# Side-chain replacements in a nanobody designed against flavodoxin

The target was flavodoxin from Eubacteriales: MANILIVYFSKSGNTKKLAEMIQAQVGGTMLELNEGKAPAVDLSSYDTIFVGTPNWSATMTAPVKDFLSTNNLSGKTVVPFCTHGMGGLHNVAADITSLCPNSTVTKSFAIKGVEVDSAPPKVKEWLADIKLI

The starting nanobody, numbered sequentially, was: QVKLEESGGGLVQAGGSLRLSCAASGRTSSIIEMGWFRQTPGKERELVAAIAIGRPATHYADSVKGRFTISRDNAKSTVYLQMNSLKPEDTAVYYCAAQVPGDGDLYWGPGTQVTVSS

Here is the predicted structure of the unmutated complex.
Amino acid sequence: MANILIVYFSKSGNTKKLAEMIQAQVGGTMLELNEGKAPAVDLSSYDTIFVGTPNWSATMTAPVKDFLSTNNLSGKTVVPFCTHGMGGLHNVAADITSLCPNSTVTKSFAIKGVEVDSAPPKVKEWLADIKLI
Amino acid sequence: QVKLEESGGGLVQAGGSLRLSCAASGRTSSIIEMGWFRQTPGKERELVAAIAIGRPATHYADSVKGRFTISRDNAKSTVYLQMNSLKPEDTAVYYCAAQVPGDGDLYWGPGTQVTVSS
Repeated sequence: MANILIVYFSKSGNTKKLAEMIQAQVGGTMLELNEGKAPAVDLSSYDTIFVGTPNWSATMTAPVKDFLSTNNLSGKTVVPFCTHGMGGLHNVAADITSLCPNSTVTKSFAIKGVEVDSAPPKVKEWLADIKLI
Repeated sequence: QVKLEESGGGLVQAGGSLRLSCAASGRTSSIIEMGWFRQTPGKERELVAAIAIGRPATHYADSVKGRFTISRDNAKSTVYLQMNSLKPEDTAVYYCAAQVPGDGDLYWGPGTQVTVSS
């Protein structure tokens, strides 16, 4: 629990709000990605990596894909979370899983961006369900 | 800067069909997903169907699977909802929605009424 990285991309702020709600429950280090090249990060001190993305055209955003491609998440627990307009997760969880070979990928959390302010009880329930709180 | 305009609503008998259209104008090249919601009085809008732009992905509410089909005219920034085997429970105002790059933010059309009589 203390060795948690929360990495995410947010364009209009709703994914960032969701990341902050997660951090309020589990702690951890926040890493906001931007439109540029994703950083290489020393992951040796983290055992759990939350990965947050808006759903754009049925999958993760390019900054999130670039992070997962640049960094080796083998041996880590990967926890996807996603904001969407209307289509839900689509392929986001499957596409993240395909970029994280030899990782354990948990059940994802998804919510409509316009509903994110009401998310905290659902986030708490989800985190308890995947046994991170 | 995206405007949406629905058409094709109306009155139809149960078992009948309607086809809704939604034309997008303005900065349509930025649209990454379009879809249809519906709303009855006193309830929140609910998703009916959505179609991604750039990937072959569609999504349907369970209550309409097998009866409704969403499609897109790639040349015209227009989406359609073909509604077959209509039931009185499908009576609602139907709203077109469009997503641009963001965190789930939507543009909305003004809505079109669909009324299914028994």

All structures and effects on binding described here were computational predictions, not measurements.

## A97V

Binder A97, in CDR3, only grazed target M86 and was replaced by valine. In the prediction, A97V appeared inconsequential for binding, so the starting design remained the parent. The larger side chain rested against M86, but the added contact apparently contributed little.

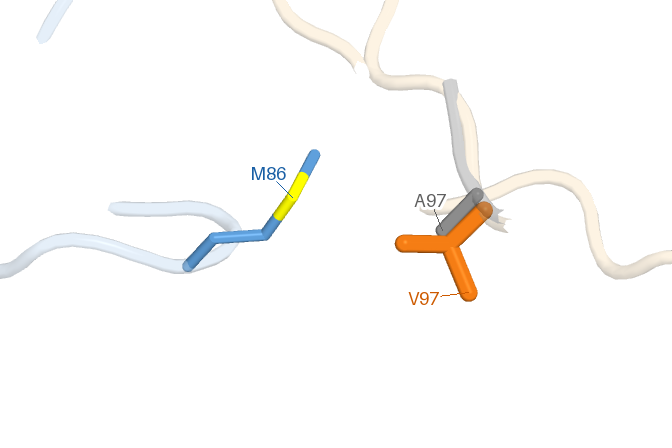
A97V beside target M86, with the old side chain gray, the new one orange and the target residue blue. Dashes in these pictures mark polar contacts in a single prediction; the description keeps to bonds found in a majority of the models.

## G35E+L106M

Binder G35, in CDR1, lay at the edge of target M86, while L106, in CDR3, rested on target G85. With G35E+L106M, predicted binding fell far below that of the parent, which was retained. No reliable pose emerged. Glutamate may have crowded M86, or methionine may have fitted poorly; the design could not distinguish these explanations.

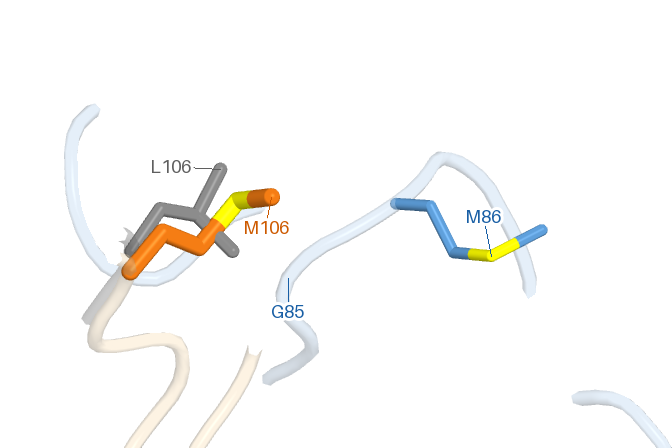
L106M with target G85 and M86.

## A52P

Binder A52, in CDR2, had no consistent target contact and was replaced by proline. Predicted affinity was essentially unaltered, and the parent stayed. The proline only brushed target H90, probably too lightly to matter.

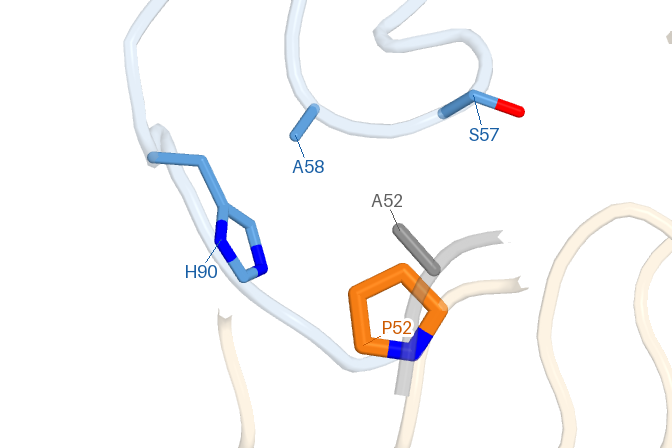
A52P with target S57, A58 and H90.

## E33L+M34F

In CDR1, binder E33 lay against target M86, which its neighbor M34 scarcely reached. For E33L+M34F, the computed verdict on binding was neutral, and neither replacement was kept. L33 contacted target S57, M86 and L89, and binder H59 gained contacts with target G88 and L89. However, binder A50 lost target M86 and binder R55 lost target A58, so gains and losses may have canceled.

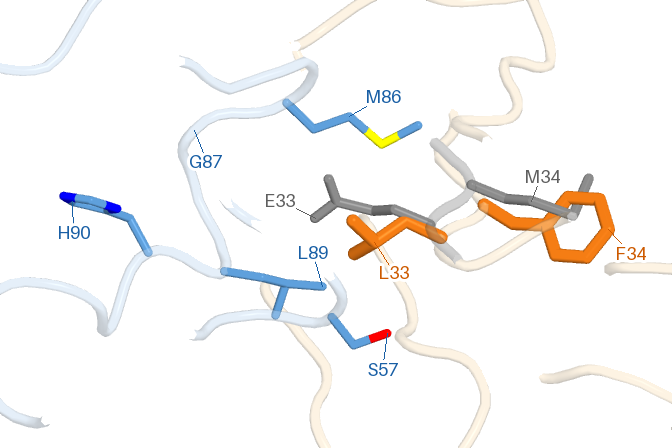
E33L+M34F with target S57, M86 and L89.

## I32L+G54L

Binder I32, in CDR1, leaned on target W56, whereas G54, in CDR2, had no steady partner. Both became leucine. Predicted engagement of the target intensified greatly, and this design became the parent.

L32 kept the W56 contact, and both leucines nestled against target S57 and hydrogen-bonded to it through their backbones. Binder Q99 also gained a hydrogen bond to the backbone of target N55. The pair probably seated CDR1 and CDR2 more closely against this target loop, although neither replacement could be credited alone.

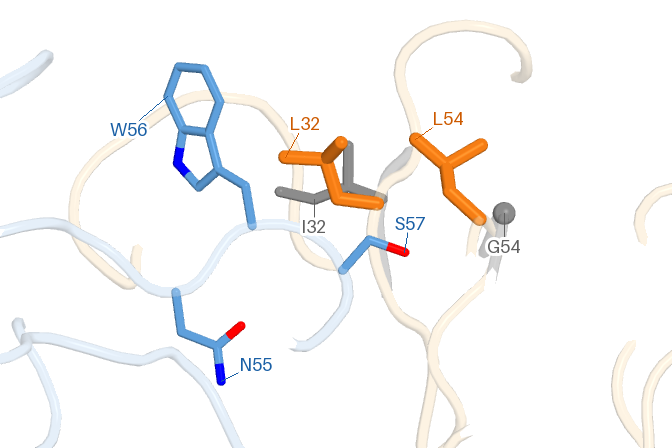
I32L+G54L with target N55, W56 and S57.

## A57V+D105E

Binder A57, in CDR2, touched target H90, and D105, in CDR3, hydrogen-bonded to target S12. The expected effect of A57V+D105E on affinity was beneficial, and both replacements were carried forward.

V57 now met target A58, while binder R55 lost its packing there. E105 bonded to both S12 and N14 of the target. Glutamate's longer reach, valine's larger nonpolar surface, or both could have explained the gain.

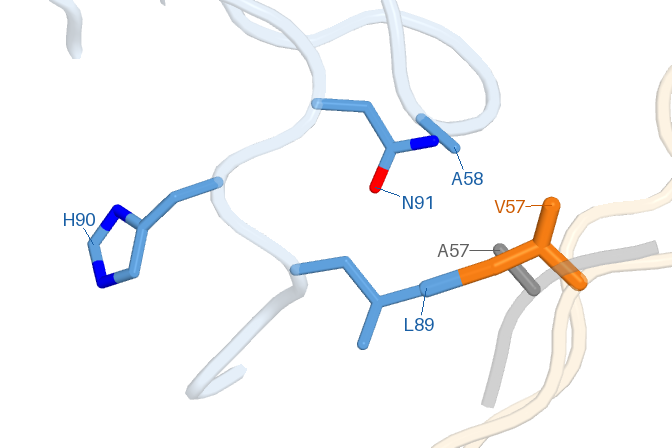
A57V with target A58, L89, H90 and N91.

## L32F+D103N

Binder L32 contacted target W56 and S57. D103, in CDR3, hydrogen-bonded to target S10 and T15 and to the backbone from K11 through T15. L32F+D103N appeared severely detrimental to predicted binding, and the parent stood.

The complex could not be modeled with confidence. Backbone NH groups can cradle a carboxylate, so neutral asparagine plausibly suited this loop poorly. The bulk of phenylalanine may also have interfered.

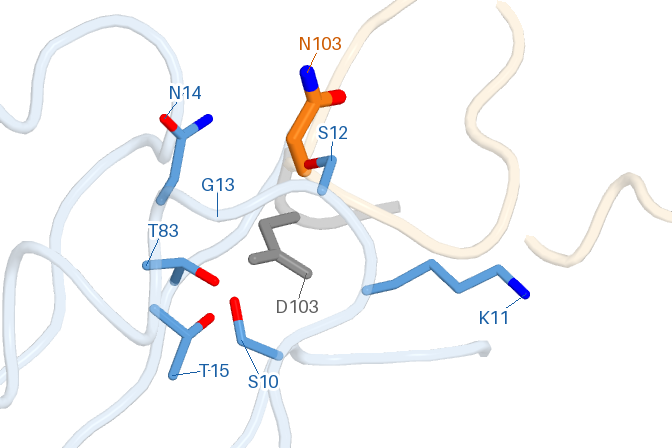
D103N, overlaid on the parent's pose, with target S10 through T15 and T83.

## L106S

Binder L106, which covered target G85 and M86, was replaced by serine. Computed binding dropped sharply relative to the parent, so leucine stayed. Serine hardly reached either residue, and binder framework residue L47 also lost contact with M86. This single replacement suggested that the patch needed a substantial nonpolar side chain at position 106.

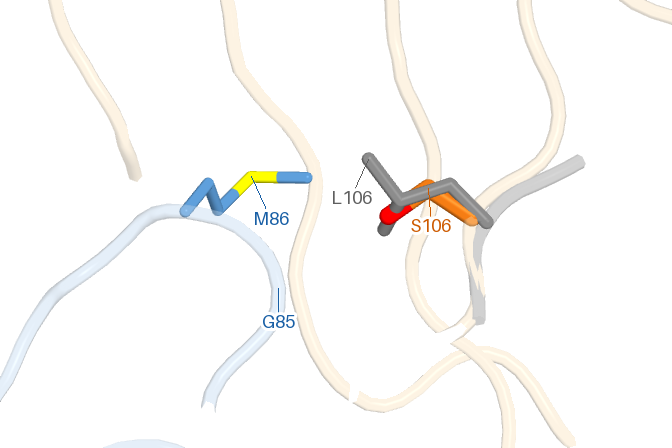
L106S with target G85 and M86.

## A50V

Binder A50, in CDR2, sat against target M86 and was replaced by valine. Modeled affinity remained about the same, leaving the parent in place. Valine kept the contact, but binder E33 and L47 lost theirs with M86, and E33 instead engaged target S57 and A58. The extra bulk seemed merely to redistribute contacts.

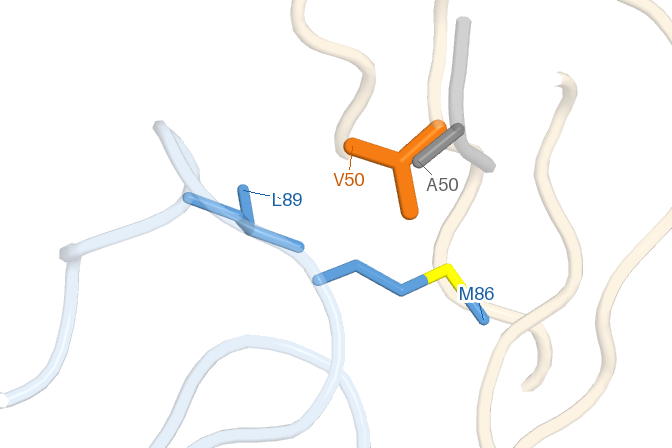
A50V with target M86 and L89.

## D103I+G104I

Binder D103 held its hydrogen-bond network around target S10 through T15, while G104 skimmed target H84, G85, G113 and V114. Both became isoleucine. The predicted binding verdict was strongly unfavorable, and the design was set aside.

No dependable pose was obtained. Isoleucine's side chain could not reproduce the aspartate's hydrogen bonds, and a branched residue at 104 may have strained the loop. Either might have sufficed.

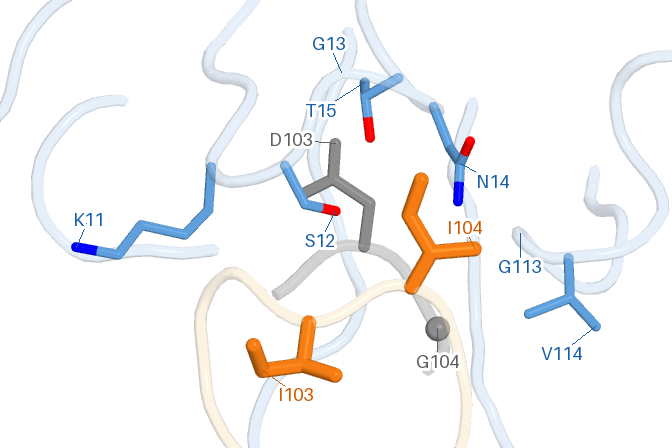
D103I+G104I, overlaid on the parent's pose, with target K11 through T15, G113 and V114.

## Q99T+P101I

In CDR3, binder Q99 hydrogen-bonded to the backbone of target N55, and P101 lay against target W56. Modeled engagement by the Q99T+P101I design waned, and the parent was kept.

T99 touched target G85 but lacked the N55 bond, I101 contacted target K11 and W56, and binder L106 lost its packing against target M86. Losing glutamine's reach or proline's rigidity may have outweighed the new contacts.

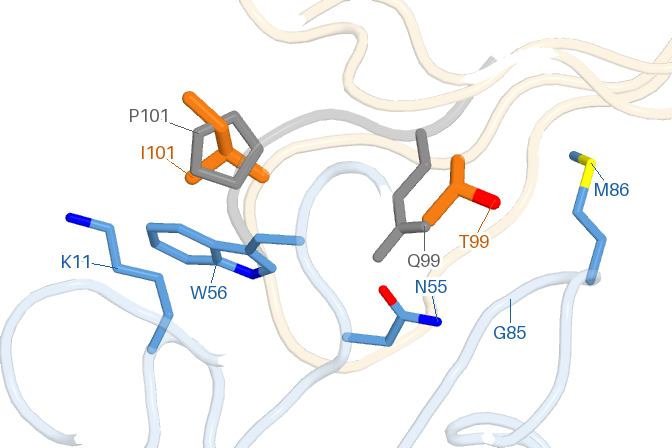
Q99T+P101I with target K11, N55, W56, G85 and M86.

## A52L+D103R

Binder A52 by now rested on target S57, and D103 occupied the target loop around S12. The computed effect of A52L+D103R on affinity was highly detrimental, so neither replacement was adopted.

The binder's placement was too uncertain to assign contacts. A long, positive arginine probably conflicted with a site suited to a short anion. Every design that replaced D103 fared much worse, although each carried a second replacement.

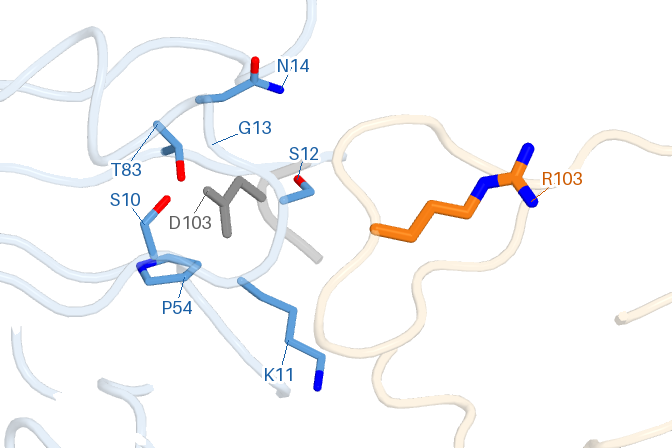
D103R, overlaid on the parent's pose, with target S10 through N14, P54 and T83.

## G35S+R55I

Binder G35 lightly touched target M86. R55, in CDR2, lay against target T59, hydrogen-bonded to it and formed a salt bridge with target D95. G35S+R55I appeared very damaging to modeled binding, and the parent was unchanged.

There was no trustworthy pose to inspect. Isoleucine could not supply the salt bridge, but both designs that replaced G35 fared badly, so crowding there was also plausible.

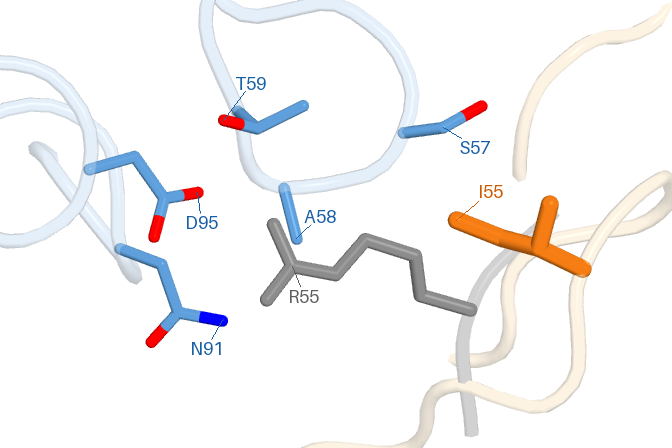
R55I with target A58, T59 and D95.

## E33D

Binder E33, which contacted target M86, was shortened to aspartate. Predicted binding rose relative to the parent, and this design took its place. D33 kept the M86 contact and added a hydrogen bond to the backbone of target S57. Binder H59 gained contact with target H90, while binder L32 lost its packing against S57. The shorter side chain probably positioned the same charge better for hydrogen bonding.

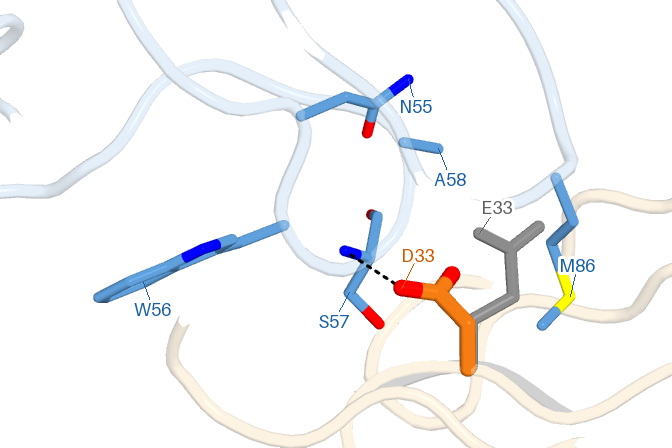
E33D with target N55 through A58 and M86.

## G104E

Binder G104, in glancing contact with target H84, G85, G113 and V114, was replaced by glutamate. Predicted affinity was heavily compromised, and glycine was retained.

E104 hydrogen-bonded to target N14 and T83 and pressed against T83 through G85 and G113. However, binder G102 lost its hydrogen bond to target W56, and binder D103 lost backbone-mediated bonds with target S12 and T15. Accommodating glutamate apparently disturbed neighboring interactions worth more than those it added.

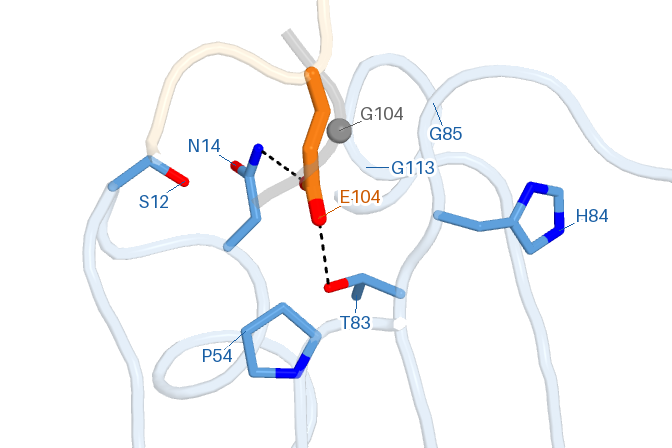
G104E with target S12, N14, T83 through G85 and G113.

## I32L+E33D+G54L+A57V+D105E

The best design overall carried these five replacements. Its predicted binding far exceeded that of the starting nanobody, and its interface was modeled with confidence.

Its sequence was: QVKLEESGGGLVQAGGSLRLSCAASGRTSSILDMGWFRQTPGKERELVAAIAILRPVTHYADSVKGRFTISRDNAKSTVYLQMNSLKPEDTAVYYCAAQVPGDGELYWGPGTQVTVSS

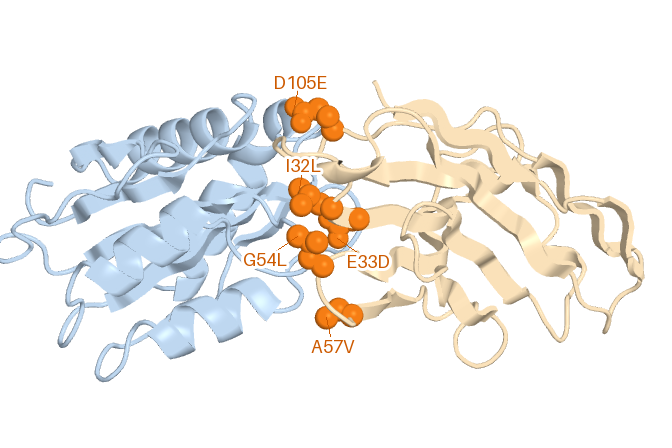
The final complex, with the target pale blue, the binder pale orange and the side chains that differ from the start as orange spheres.

## What the predictions favored

In CDR3, the predictions favored a short carboxylate at binder position 103, enclosed by target S10 through T15, with glycine at 104 and leucine at 106 over target G85 and M86. Binder Q99, P101 and G102 held target N55 and W56. Glutamate at 105, reaching target S12 and N14, was favored jointly with valine at 57.

In CDR1 and CDR2, they favored the leucine pair at 32 and 54 and a short acid at 33, all engaging target S57. Nonpolar binder residues F37, L47 and A50 surrounded target M86, and binder R55 paired with target D95.

Extra bulk at binder position 50 or 97 brought no predicted benefit. The clearest changes to avoid were a small polar residue at 106 and a large charged one at 104. Paired replacements also argued, less directly, against altering binder D103, G35, R55, Q99 or P101.